# Designing a nanobody against a ferredoxin

The target is a ferredoxin from unclassified Bacteroidota.

Target sequence: MVRIIFQRAKCIGCGSCVEVAPDRWKMNNLDGKSILIDAKGKKGFFTIELTDDEYQENKEAESICPMHIIRVEKY

Starting nanobody, numbered sequentially along the chain: QVKLEESGGGSVQAGGSLRLSCAASGHLTDFSVMGWFRQVPGKEREGVARISSVYDITWYADSVRDRFTISQDNAKNTVYLQMNSLKLEDTAIYYCTLVQVVDPETGDYLKVWGQGTQVTVSS

Predicted complex (target, then binder):
């Protein structure tokens, strides 16, 4: 199982996560920040739990984010 | 302080082209995202296009994809929006934006808006 944690409040909208993981990330045109697709949000943090199929591309999104606000964990 | 100088707006017939420019000056940091939002009066602002300074990654709203092209000249801290095949629905005020990383360890960033440039497309 994979858990993704995204601190959206600090996102600057660079688009790097969408570039490397387009099946899980998209841009919100209204505020210019990324959306973690299907995630549950609370107080600016968004989380989702997935099967391992998406681990590698989301691990790449974690590493390329300039704000270090994406965390991808196996559990 | 960071300032944005916008230019290039105006009126054009449908099917025509315009090129917007936005030059940033002041205390700029190494990593920024520049681009445009647009707003039709009475509606919410919507993102149009953005480009990251370091990664050179672009993205576009679906409504403008393939018609608009964003580019940058890092030596001049300037971004350009080439708007081709303009439609009546592209009529809006276009606002340049800059978001830059101030401190990645604390998550501090700075967001600046331009004054806005009217683009009017007529039939």
């Amino acid at each position: 199982m994979v858990r993704i944690i995204f601190q959206r409040a600090k996102c600057i909208g660079c688009g790097s996560c969408v570039e490397v993981a387009p099946d899980r990330w998209k841009m919100n045109n209204l505020d210019g920040k990324s959306i973690l697709i299907d995630a549950k949000g609370k107080k600016g943090f968004f989380t989702i739990e997935l099967t391992d199929d998406e681990y590698q591309e989301n691990k790449e999104a974690e590493s390329i984010c300039p704000m270090h606000i994406i965390r991808v964990e196996k559990y | 302080q960071v300032k944005l100088e916008e230019s290039g707006g105006g009126s054009v017939q449908a099917g025509g082209s315009l090129r917007l420019s936005c030059a940033a000056s002041g205390h700029l940091t190494d990593f920024s995202v520049m681009g445009w939002f647009r707003q039709v009066p009475g509606k919410e602002r919507e993102g149009v296009a953005r480009i990251s300074s370091v990664y050179d990654i672009t993205w576009y709203a679906d409504s403008v994809r393939d018609r608009f092209t964003i580019s940058q000249d890092n030596a001049k801290n300037t971004v350009y929006l080439q708007m081709n095949s303009l439609k009546l629905e592209d009529t809006a005020i276009y606002y340049c934006t800059l978001v830059q990383v101030v401190d990645p360890e604390t998550g501090d960033y700075l967001k600046v808006w331009g004054q806005g440039t009217q683009v009017t497309v007529s039939s």

Every structure and binding outcome here was computed, and none was measured.

## The CDR2 and CDR3 loops

The first variant combined I57L in the nanobody's CDR2 with V101L in CDR3. Neither old residue had a known partner, because the starting design could not be placed reliably on the target. The variant scored below the start. Its placement was also uncertain, so contacts offered no explanation.

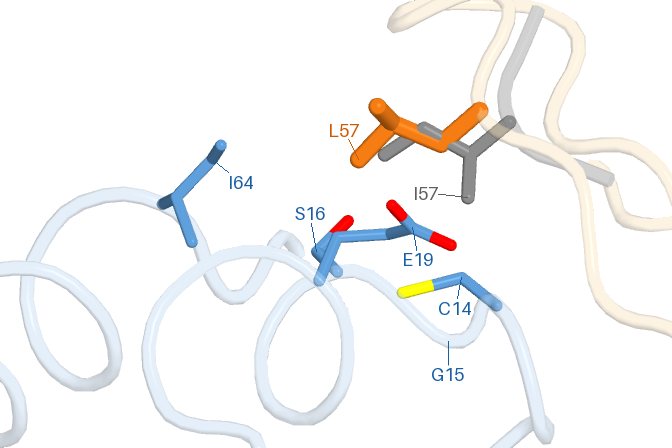
I57L near target G15, S16 and E19, with the old side chain gray, the new one orange and target residues blue. Dashes in these pictures mark polar contacts in a single prediction; the text counts only contacts that most of the models share.

Next, I57T made the same CDR2 position smaller and more polar, while T106V removed a hydroxyl from CDR3. Again there were no established contacts to lose. Predicted affinity decreased, and the binding mode stayed unresolved.

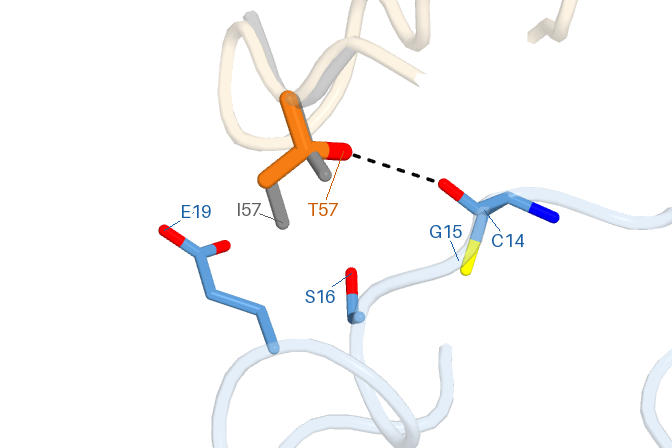
I57T beside target C14, G15, S16 and E19.

D108N neutralized a CDR3 aspartate with no known partner. The predicted effect was negligible, and with no dependable model of the complex, this said little about the role of the charge.

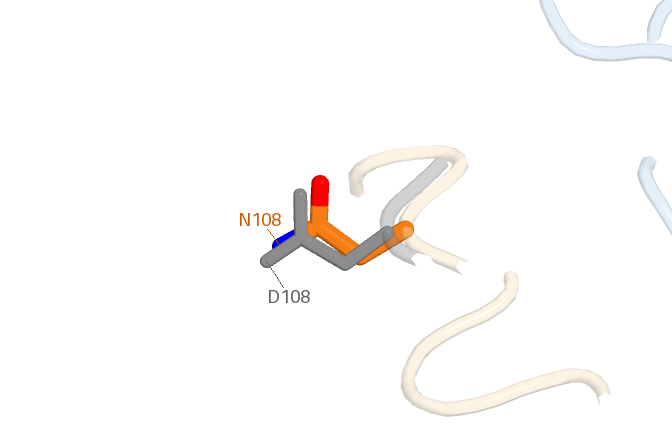
D108N, with no target residue close enough to be drawn.

S52R and I57E put opposite charges into CDR2, at positions whose contacts were still undefined. This variant was expected to be a weaker binder than the start. It found no convincing orientation that could show why.

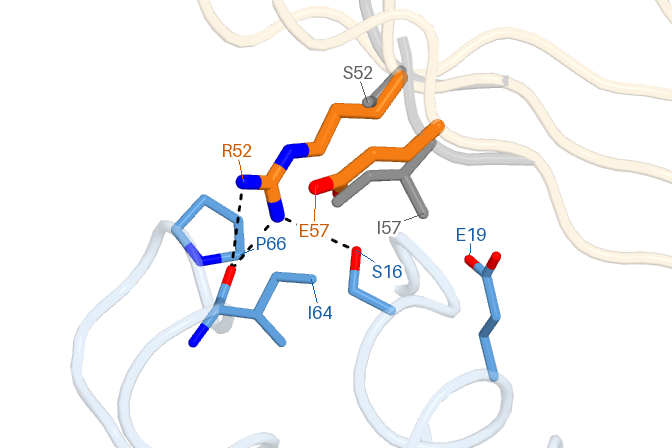
I57E and S52R near target S16, E19, I64 and P66, with the old binder laid onto the new pose.

D108K and Y109R replaced two CDR3 residues of unknown role with positively charged ones. The predicted effect was negative, and the complex remained too uncertain to interpret. The start was still the best design so far.

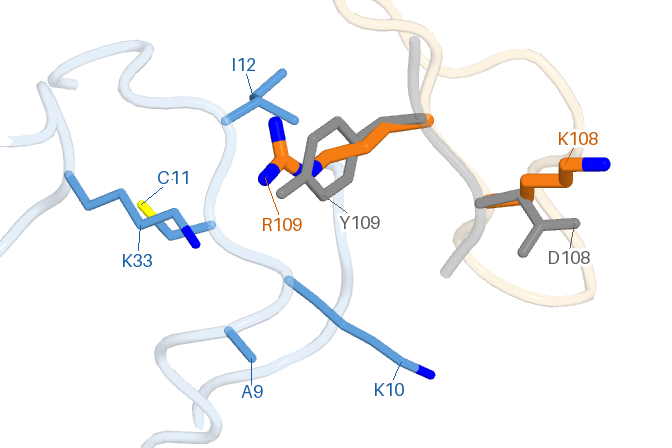
Y109R and D108K near target K10, I12 and K33.

## The CDR3 tip and its neighbours

P104A and G107P removed one proline from CDR3 and added another three residues along, again at positions without established contacts. Predicted affinity increased greatly, and both substitutions were carried forward.

The nanobody now had a well-defined place on the target. A104 rested against target H68, while P107 lay against target K10, M67 and I69 and made a backbone hydrogen bond to that lysine. Glycine is flexible and proline restricts the backbone, so moving the proline may have favored a loop shape that fits this surface. Neither substitution was tested alone, so the credit belongs to the pair.

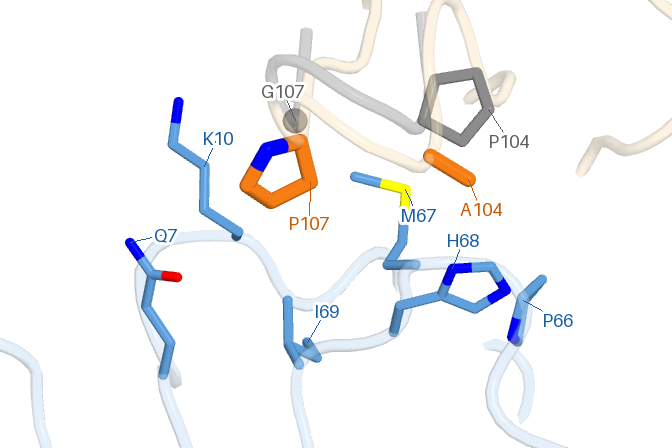
G107P and P104A against target K10, M67, H68 and I69.

S52Y and D108F introduced aromatic rings where binder S52 had grazed target C14 and binder D108 had brushed target K10 and M67. The variant scored far below the best design so far, and its placement became unreliable. Crowding at position 52 is plausible, although the phenylalanine could also have been responsible.

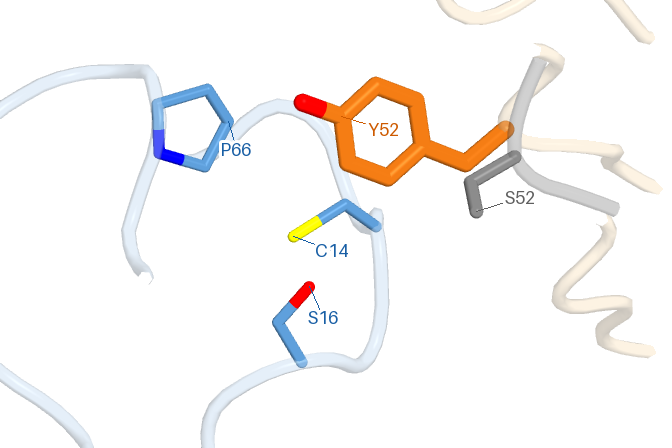
S52Y near target C14, S16 and P66.

D30S changed a CDR1 residue with no persistent target contact, and D108E lengthened the aspartate at the edge of target K10 and M67. The predicted effect was positive, making this the best design so far. S30 still had no regular partner and E108 only skimmed target M67, but binder A104 gained contact with that methionine. The loop may have settled slightly differently, though the substituted residues' own contacts did not explain the gain.

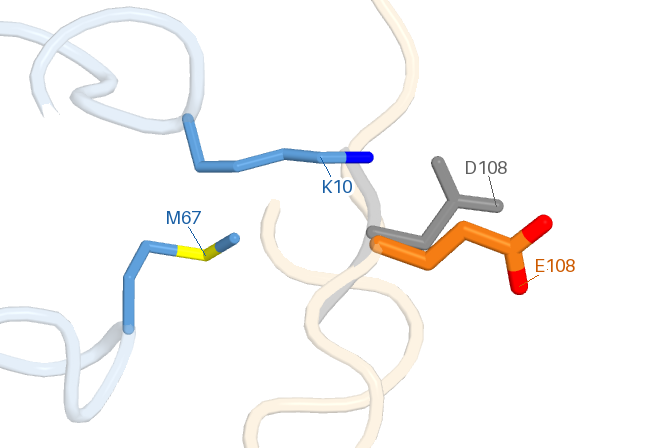
D108E beside target K10 and M67.

F31Y added a hydroxyl to the CDR1 ring that sat against target I12, C14 and P66. Alongside it, Y109W enlarged the CDR3 ring that met target K10, I12 and M67. Predicted affinity fell sharply, and the model lost its clear binding mode. Both original rings lay on a largely nonpolar patch, which may have little room for a buried hydroxyl or a wider ring. Either change could have caused the drop.

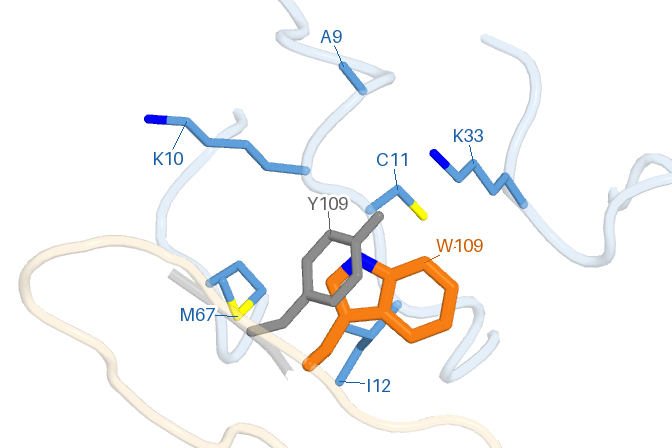
Y109W among target K10, I12, K33 and M67.

## Around target I64 and H68

S52D put a charge on the position touching target C14, while A104P restored proline where alanine met target M67 and H68. This variant was expected to be a much weaker binder than the best design so far.

D52 had no lasting contact, and P104 only grazed target P66, M67 and H68. Binder Y55 lost its contact with target S16 and its hydrogen bond to the backbone of target I64, and binder E105 lost its bond to target H68. A poorly accommodated charge, a stiffer loop or both may have shifted the interface.

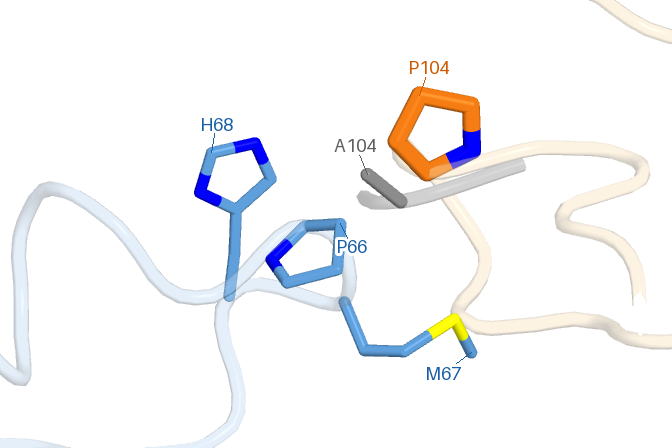
A104P beside target P66, M67 and H68.

Y55T shortened the CDR2 tyrosine that lay against target S16 and I64 and hydrogen-bonded to the I64 backbone. P107L came with it, replacing the proline that touched target K10, M67 and I69. The predicted effect was negative.

T55 no longer engaged the target consistently. L107 kept its contact and backbone bond with target K10 but lost the methionine and isoleucine. Binder S52 also left target C14, and binder E105 stopped bonding to target H68. Threonine was probably too short and leucine may have loosened the loop, but their effects could not be separated.

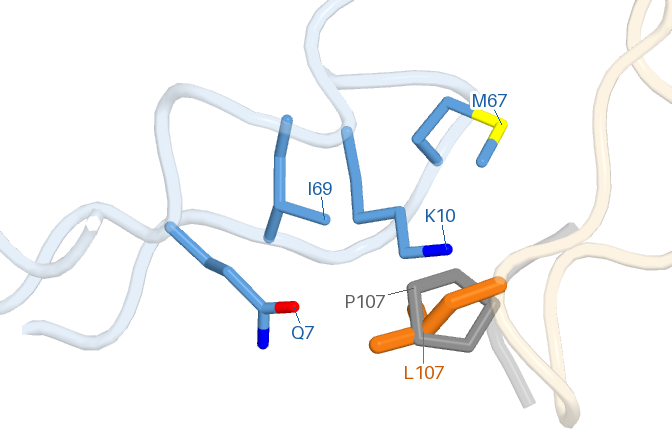
P107L near target Q7, K10, M67 and I69.

E105D removed a single methylene from the glutamate that hydrogen-bonded to target H68. Predicted affinity decreased. D105 had no stable partner, and neighbouring A104 lost contact with target M67. Since the charge was unchanged, glutamate's longer reach was probably what mattered.

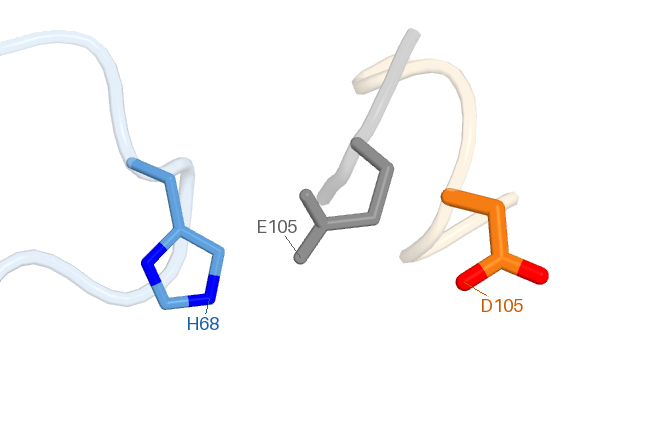
E105D next to target H68.

The same E105D substitution, at the partner of target H68, was then paired with S52R, at the serine touching target C14. The variant scored far below the best design so far and could not be positioned with confidence. The drop exceeded that of E105D alone, suggesting that arginine added a penalty, perhaps through its bulk or charge.

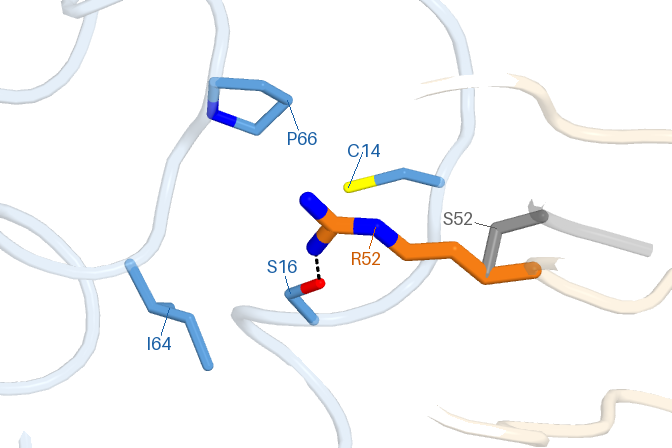
S52R near target C14, S16, I64 and P66.

## Position 59 and the tyrosines

W59I put a smaller, branched side chain in place of the CDR2 tryptophan that rested on target M27 and N29. The variant was expected to be a stronger binder and became the best design so far.

I59 kept the contact with target M27, and binder R50 gained a hydrogen bond to target N29. Meanwhile, binder V33 lost contact with target G13, as did binder S52 with target C14. Removing the large ring may have freed the asparagine for a polar partner while leaving a hydrophobic side chain against the methionine.

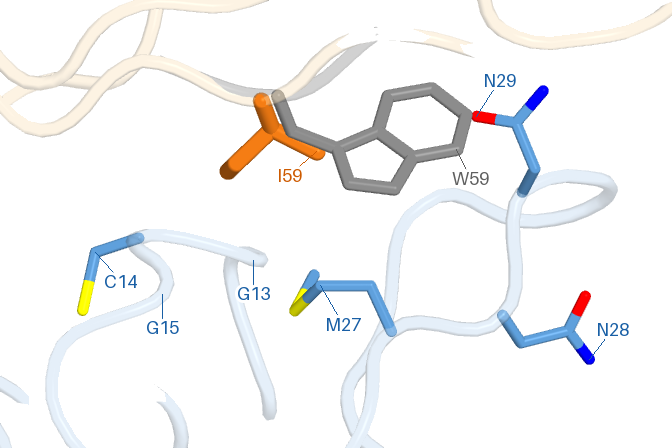
W59I beside target M27, N28 and N29.

Y109F took the hydroxyl off the ring touching target K10, I12 and M67. Predicted affinity was essentially unchanged, and the tyrosine was kept. F109 met the same target residues, and binder V33 regained contact with target G13. The ring, rather than its hydroxyl, appeared to do the work.

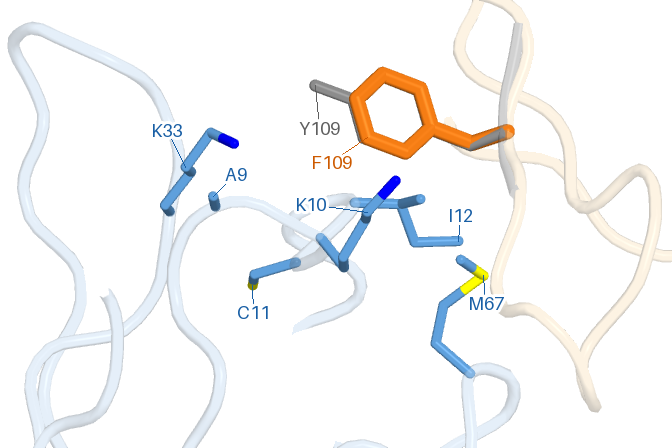
Y109F against target K10, I12 and M67.

Y55N was then combined with Y109F, changing both the tyrosine at target S16 and I64 and the one at target K10, I12 and M67. The predicted effect was strongly negative.

F109 preserved its contacts, while N55 hydrogen-bonded to target S16 but no longer reached target I64. Binder F31 came away from target I12 and C14, and binder R50 lost its bond to the backbone of target G32. Because Y109F alone was neutral, Y55N was the likely cause. A small polar side chain apparently could not replace tyrosine's combination of surface and reach.

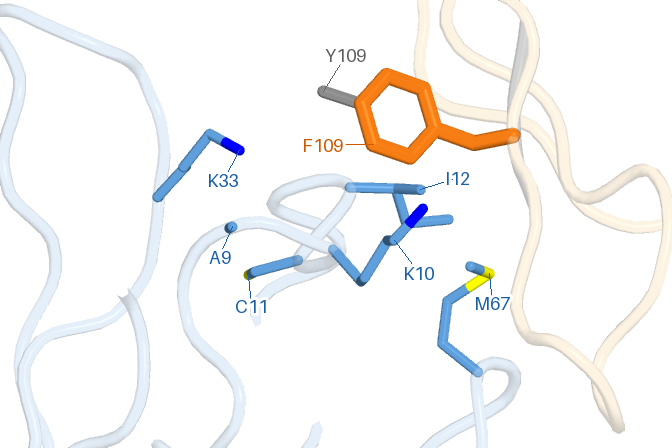
Y109F near target K10, I12 and M67, in the variant that also carried Y55N.

The best design overall carried D30S, W59I, P104A, G107P and D108E. It scored far above the start and had a confidently predicted interface.

Final sequence: QVKLEESGGGSVQAGGSLRLSCAASGHLTSFSVMGWFRQVPGKEREGVARISSVYDITIYADSVRDRFTISQDNAKNTVYLQMNSLKLEDTAIYYCTLVQVVDAETPEYLKVWGQGTQVTVSS

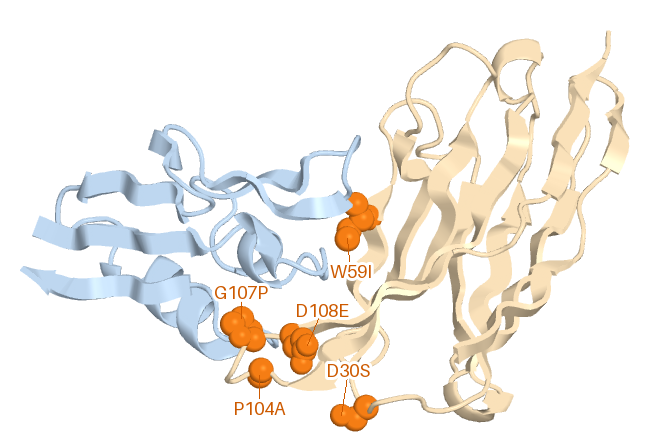
The final complex, with the target pale blue, the binder pale orange and the side chains that differ from the start as orange spheres.

## What this target wants from a binder

The predictions favor nonpolar cover for target I12, C14, P66 and M67, supplied by binder F31, V33, V99, V101 and Y109. At position 109, tyrosine and phenylalanine served about equally well. In CDR3, they favor alanine at 104 together with proline at 107, and a glutamate at 105 long enough to reach target H68.

In CDR2, they favor tyrosine at 55 against target S16 and I64, and isoleucine over tryptophan at 59 against target M27, with binder R50 bonding to target N29 and G32. Binder I57 covered target G15, S16 and E19. The framework contributed too, with F37 against target D31 and the G47 backbone bonding to target N29, though neither was varied.

The clearest things to avoid are shorter side chains at binder positions 55 and 105. Bulk or charge at 52, a hydroxyl at 31, tryptophan at 109, proline at 104 and leucine at 107 also look unfavorable in the predictions, though each was judged only alongside another substitution.